The binder covered a largely helical surface of a carboxymuconolactone decarboxylase family protein from Sphingomonadales, where aromatic and other nonpolar side chains lay among charged ones, beside a loop near the C-terminus. Binding was never measured; all structures and outcomes here were computed predictions.

Target sequence: MTKSRLNYVEAAPDAMKPMFALEESLSSLSIDAAMRELLKIRASQINGCAYCLNMHLPAARKAGVPQSKLDVLAGWRESPAFGARERAALTWCEALTRVEMTGADDHSFETLAAAFSAQEQVEITLIITTINAWNRIAVGFRSQHPVEAQDAA

Starting binder, an 88-residue minibinder: GKAAYEKFVENIKGISEKDKKLISKLLKDLLEKQPDFIKDVLKKYGDEVIPSEEVVRLLRKYSSEYGSVLAYHLASFVWEAREKYKER

In silico complex, binder last:
């Protein structure tokens, strides 16, 4: 039996409305869809959010990220598949996702600031914080992702 | 007449009437913002009953195509409703 702890949209639709509005606003940012999806997937890997991974891996492929690049994303530091801007964004993503350990350290911020404008730094931070909020909602309420017939045990 | 999303939800096979009413009520604004999804469903199925598994598949597809987290949440709710129905 697969079941979430709570259906939060059913339980508190008015409270969730601003959260969906925030998420919708991210599609109008200057940071492109491919970058947004990489950040969302990386945070979701760190936080162990299968619901968010099931959502965002197909979205990343639609945005043009090759499957082979997604396959190695968790090991991005060791991979030549990630360019300088992606590496800077992923550095900041990891620092903020593990903020209790890193304190959003100066080196991580300097890496971000060297690669992105002040506007882009804020946009990247919003993407990271928003996916981290979704990860906590989905993991906390044990949201269940659909299982494709080909993937069913 | 009924809104297109209401007809779409009414035609779903493999979930309870209680869950259909809940899905319709909770996700009205999402489905009204996704008119291309409803148009494609009607083109493919016409007036026929739609299996709930196919609804999940279609909503996930349109979630990725339109970048819609809201459409994915609808897919997840339909999938959970389908799993409950299978236990009956």
């Amino acid at each position: 039996m697969t079941k979430s702890r709570l259906n939060y949209v059913e339980a508190a639709p008015d409270a969730m409305k601003p959260m969906f509005a925030l998420e919708e606003s991210l599609s109008s940012l200057s940071i492109d869809a491919a970058m947004r999806e990489l950040l969302k997937i990386r945070a979701s890997q760190i936080n162990g959010c299968a619901y968010c991974l099931n959502m965002h891996l197909p979205a990343a492929r639609k945005a043009g990220v090759p499957q082979s690049k997604l396959d190695v994303l968790a090991g991005w530091r060791e991979s030549p598949a990630f360019g300088a801007r992606e590496r800077a964004a992923l550095t900041w993503c990891e620092a903020l996702t593990r903020v209790e350990m890193t304190g959003a350290d100066d080196h991580s911020f300097e890496t971000l600031a060297a690669a992105f404008s002040a506007q882009e730094q804020v946009e990247i931070t919003l993407i990271i914080t928003t996916i981290n909020a979704w990860n906590r909602i989905a993991v906390g309420f044990r949201s269940q992702h659909p299982v494709e017939a080909q993937d069913a045990a | 007449g009924k809104a297109a999303y209401e007809k779409f939800v009414e035609n779903i096979k493999g979930i309870s009437e209680k869950d259909k009413k809940l899905i319709s009520k909770l996700l009205k604004d999402l489905l009204e913002k996704q008119p291309d999804f409803i148009k494609d469903v009607l083109k493919k199925y016409g007036d026929e009953v739609i299996p709930s598994e196919e609804v999940v598949r279609l909503l996930r597809k349109y979630s990725s195509e339109y970048g819609s987290v809201l459409a994915y949440h609808l897919a997840s709710f339909v999938w959970e409703a389908r799993e409950k129905y299978k236990e009956r």

The binder's fifth helix made most of the initial contacts. Its Val69, Leu70, Tyr72 and His73 covered a patch including target Phe20, Tyr51, Met55 and Trp134, while its Trp79 lay along the target loop around Pro146.

The first step, D19I, replaced an aspartate in binder helix 2 that had no lasting contact with the target. It yielded a binder predicted to grip more firmly than the starting design. The isoleucine rested against target Val9, suggesting a benefit from covering nonpolar surface. Elsewhere, binder Glu65 gained a salt bridge to target Lys62, and binder Leu22 left target Glu10. This variant became the baseline, the best design so far and the one on which further substitutions were made.

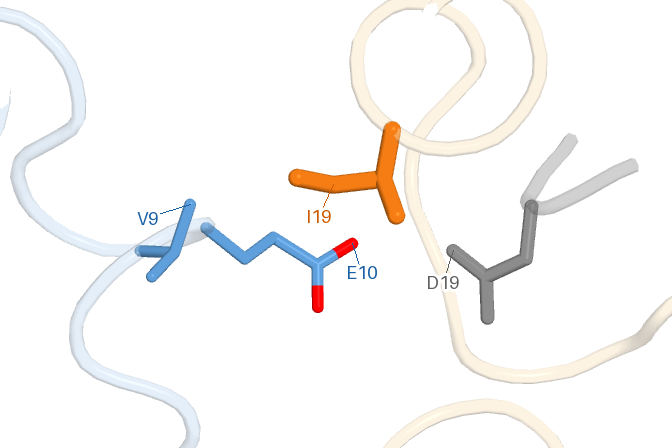
D19I near target Val9 and Glu10, with the old binder laid onto the new pose, the old side chain gray, the new one orange and target residues blue. Only one of the repeated predictions is pictured each time, with dashes for its possible hydrogen bonds; a bond that most other predictions lack is treated as absent in the text.

L70V shortened a leucine in binder helix 5 that leaned on target Phe20. In terms of predicted binding, it made the binder far inferior to the baseline. Valine still reached Phe20, but the pose shifted, perhaps because the shorter, beta-branched side chain needed a different approach to the ring. Leucine stayed.

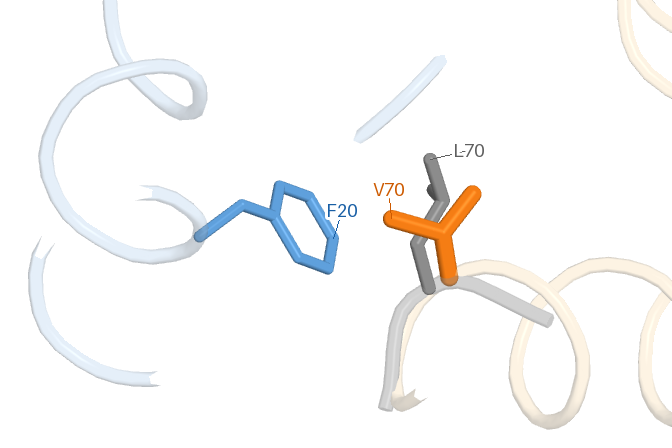
L70V beside target Phe20.

R60Q and S76F came together. Binder Arg60, in helix 4, had hydrogen-bonded to target Asn54, touched Pro146 and formed a salt bridge with Glu148, while binder Ser76, in helix 5, had sat against target Tyr51. In the model, the pair appeared to impair binding severely. The binder could not be placed reliably, so there were no new contacts to interpret. Loss of the positive charge or crowding by phenylalanine could have been responsible, and neither substitution was kept.

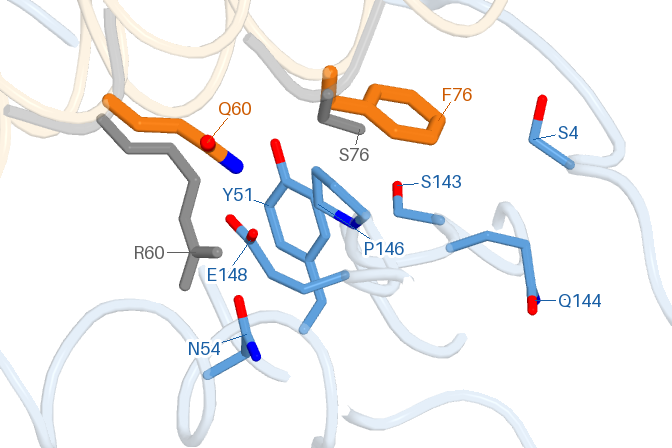
S76F and R60Q with target residues including Tyr51, Asn54, Pro146 and Glu148.

S64V changed a serine in binder helix 4 that only grazed target Lys62. Given this substitution, the model expected improved binding. Valine settled against both Pro58 and Lys62 of the target. A proline ring and the hydrocarbon stem of a lysine both offer nonpolar surface, which probably suited valine better than a small hydroxyl group. S64V joined the baseline.

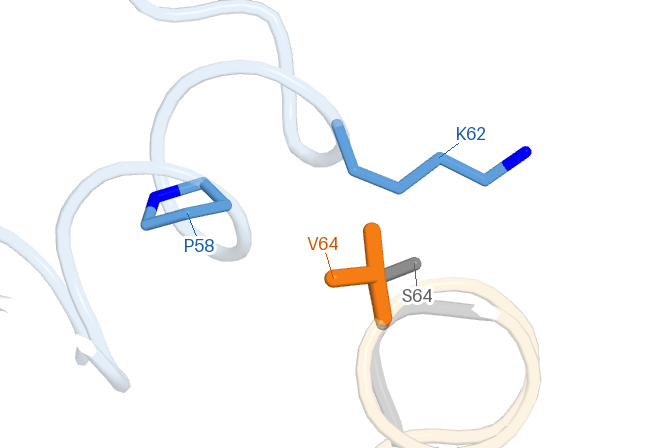
S64V with target Pro58 and Lys62.

A75I enlarged an alanine in binder helix 5 that lightly brushed target Pro146. For this variant, the interface was predicted to bind far worse. No dependable pose emerged; one plausible reading was that the position lacked room for a branched side chain. Alanine was retained.

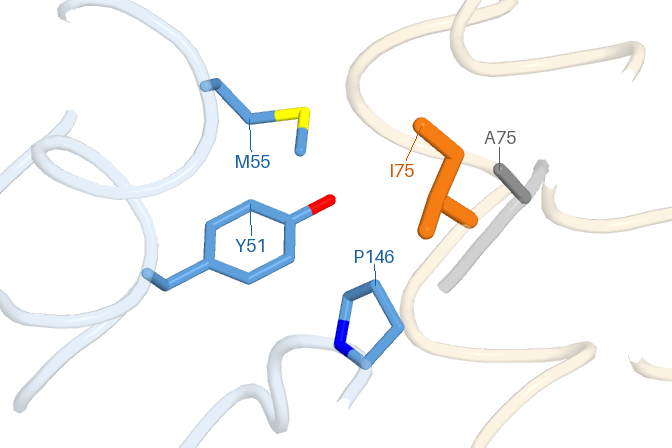
A75I with target Tyr51, Met55 and Pro146.

The next step examined R60Y with H73G. Binder Arg60 had engaged target Asn54, Pro146 and Glu148, and binder His73 had hydrogen-bonded to target Tyr8 while nestling among Tyr8, Phe20, Tyr51 and Trp134. Computed binding was greatly diminished, and the model found no trustworthy placement. Glycine may have emptied the aromatic pocket and loosened the helix, while tyrosine could not supply a salt bridge. The effects could not be separated, and both substitutions were dropped.

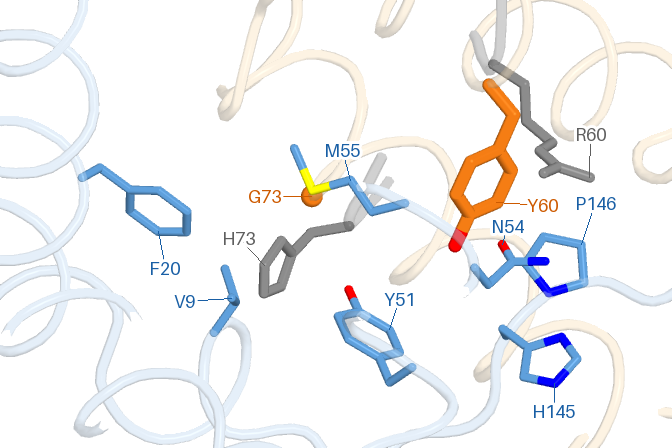
H73G and R60Y with target residues including Phe20, Tyr51, Asn54 and Pro146.

S63A, V69E, H73I and F77M were made at once. Binder Ser63, in helix 4, had lacked a steady partner. In helix 5, Val69 had touched target Phe20, Glu23 and Met55, His73 had occupied the aromatic pocket, and Phe77 had met target Asn7 and Val9. The resulting binder was predicted to grip less firmly than the baseline.

Binder Ala63 just reached target Met55, and Met77 kept only target Asn7. Binder Glu69 added contact with target Trp134 and a hydrogen bond to target His56, but brought its negative charge near target Glu23. Binder Ile73 remained in the pocket without the hydrogen bond to target Tyr8. Repulsion and that missing bond were both plausible costs, and the set was discarded.

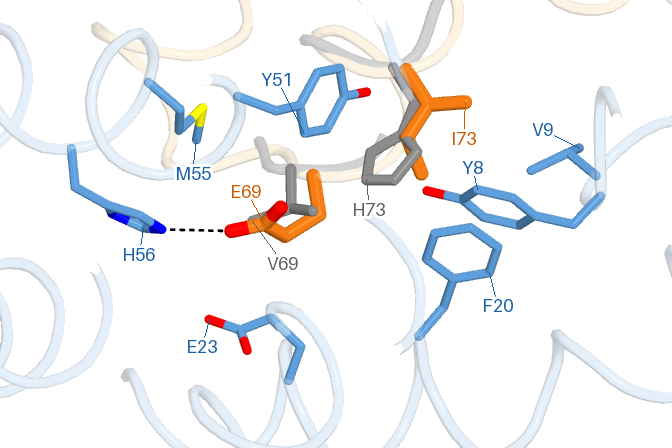
H73I and V69E with target residues including Tyr8, Phe20, Glu23 and His56.

R60H and L70M altered the binder arginine that linked target Asn54, Pro146 and Glu148, and the leucine on target Phe20. For modelled binding, they made the binder inferior to the baseline. Methionine preserved the Phe20 contact, whereas histidine only skimmed Glu148. Being shorter than arginine and mostly uncharged, histidine was the likelier culprit, though it was not tried alone. The baseline stood.

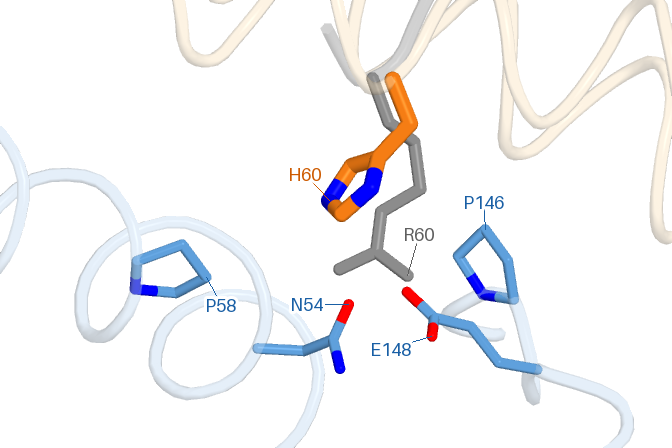
R60H with target Asn54, Pro58, Pro146 and Glu148.

W79I removed the binder tryptophan that lay across target His145, Pro146 and Val147 and hydrogen-bonded to the Val147 backbone. It appeared to impair predicted binding greatly. Isoleucine touched only Pro146. Binder Val56 and Tyr72 also lost that proline, and binder Glu80 lost its hydrogen bond to the backbone of target Ser4. The broad indole ring had probably helped seat the loop against its neighbours, and it was kept.

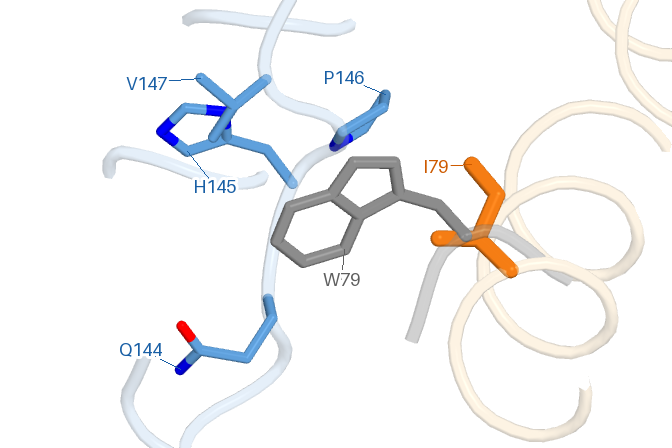
W79I beside target Gln144, His145, Pro146 and Val147.

A4P, L31K, P51E and R60K formed one step. The first three, in binder helices 1, 2 and 3 respectively, replaced residues without persistent target contacts, while Arg60 had held target Asn54, Pro146 and Glu148. With these changes, the model expected better binding.

Lysine kept the Asn54 hydrogen bond and Glu148 salt bridge, and the other three still had no steady partners. Binder Pro35 gained target Lys17 and Phe20, and binder Asp36 came near the like-charged target Asp14. Contacts from binder Lys18 and Ile19 to target Pro13 and Glu10 disappeared, as did binder Glu65's salt bridge. Helix 3 may have settled closer to the target, but no single substitution could be credited. All four entered the baseline.

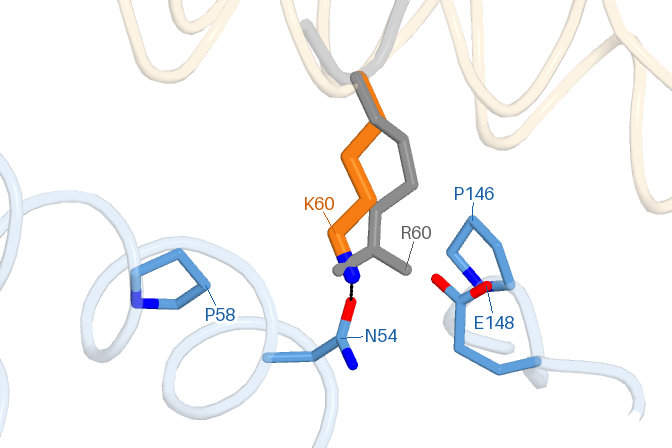
R60K with target Asn54, Pro58, Pro146 and Glu148.

K84R exchanged a lysine in binder helix 5 that had no regular target partner. For this variant, the interface was predicted to bind no differently. Arginine found no partner either, as seemed reasonable for a conservative change outside the interface, and it was not adopted.

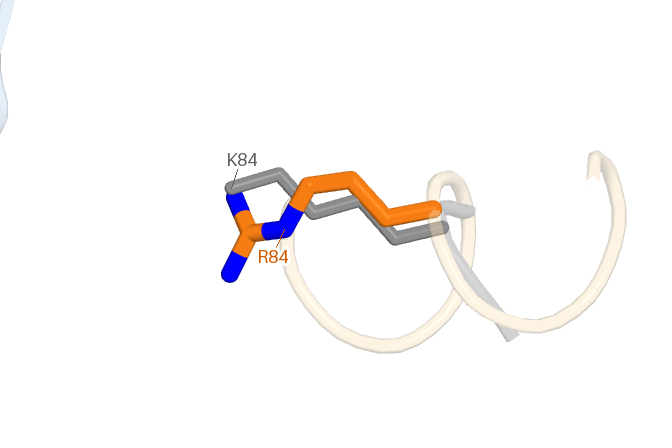
K84R, with no target residue close enough to draw.

F77Y was then examined, adding a hydroxyl to the binder ring that by now touched target Asn7 and Glu10. Computed binding was essentially unaffected. Tyrosine kept both contacts and hydrogen-bonded to Glu10, perhaps merely replacing bonds to water. Phenylalanine remained.

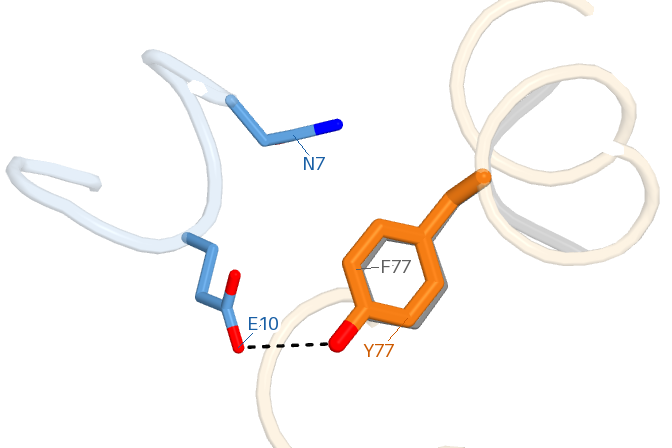
F77Y with target Asn7 and Glu10.

D36H was paired with V69H. Binder Asp36, in helix 3, had been near target Asp14 and salt-bridged to Lys17, and binder Val69 had met target Phe20, Glu23 and Met55. The pair yielded a binder expected to grip about as firmly as the baseline. His36 touched target Pro13 and hydrogen-bonded to Asp14, and His69 additionally reached target Trp134. Among other shifts, binder His73 lost its packing against target Tyr51 and Trp134 and took over a hydrogen bond to Tyr51 from binder Ser76. Gains and losses may have cancelled, and the baseline was unchanged.

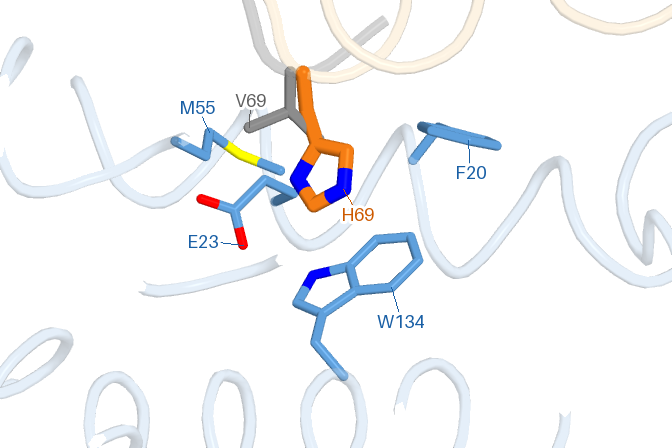
V69H with target Phe20, Glu23, Met55 and Trp134.

D36H was also paired with K61E, replacing the same aspartate near target Asp14 and Lys17 along with a helix 4 lysine that lacked steady target contact. In predicted binding, this made the binder superior to the baseline. His36 lay against target Pro13 and Asp14 and hydrogen-bonded to the latter, while binder Glu61 found no partner. Relieving repulsion between the aspartates plausibly outweighed the lost salt bridge, although K61E could also have contributed. Both were carried forward.

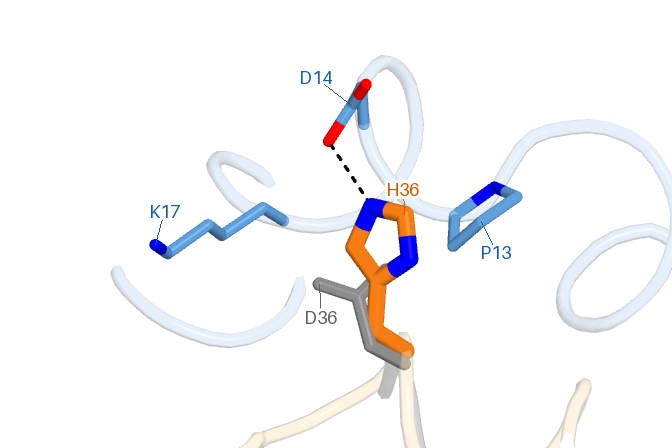
D36H with target Pro13, Asp14 and Lys17.

I38Y replaced an isoleucine in binder helix 3 that rested on target Val9. It appeared to weaken modelled binding sharply. Tyrosine made no stable target contact, binder Pro35 lost target Lys17 and Phe20, and binder His36 lost target Pro13. New contacts elsewhere with target Val9 and Glu10 seemingly did not compensate. The larger ring probably displaced helix 3, and isoleucine stayed.

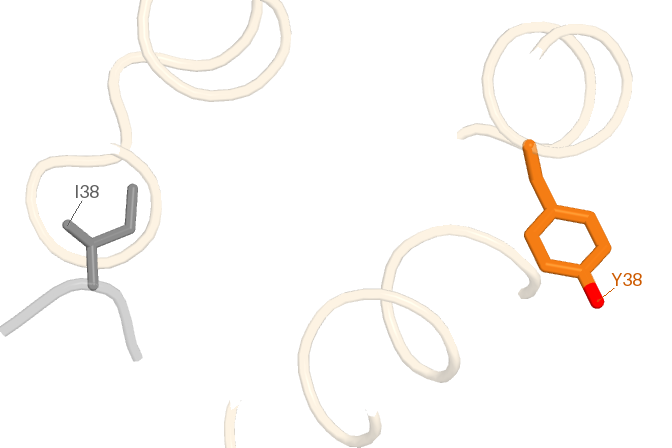
I38Y, with the old binder laid onto the new pose and no target residue close enough to draw.

The best design overall carried A4P, D19I, L31K, D36H, P51E, R60K, K61E and S64V, and was predicted to bind far better than the start, with a confidently modelled interface.

Final sequence: GKAPYEKFVENIKGISEKIKKLISKLLKDLKEKQPHFIKDVLKKYGDEVIESEEVVRLLKEYSVEYGSVLAYHLASFVWEAREKYKER

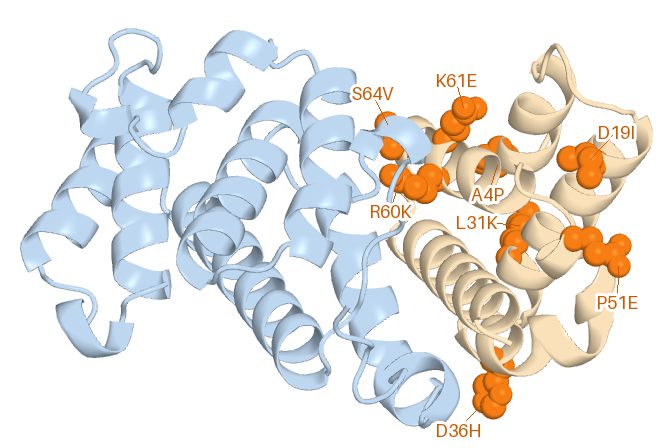
The final complex, with the target pale blue, the binder pale orange and side chains that differ from the start as orange spheres.

The predictions favored an interface carried by binder helix 5: leucine at 70 against target Phe20, histidine at 73 in the aromatic pocket, and tryptophan at 79 along the Pro146 loop. Binder Tyr72, never varied, covered target Tyr51, Asn54 and Met55. On helix 4, they favored a long, positive side chain at 60 for target Asn54 and Glu148, and a small nonpolar one at 64 for target Pro58 and Lys62. On helix 3, Pro35, His36 and Ile38 extended coverage over target Val9, Pro13, Asp14 and Lys17.

They disfavored added bulk at binder positions 38 and 75, and smaller branched side chains at 70 and 79. Less certainly, because these came in combinations, they argued against an uncharged residue at 60, an acid at 69, replacing histidine at 73 and a large ring at 76.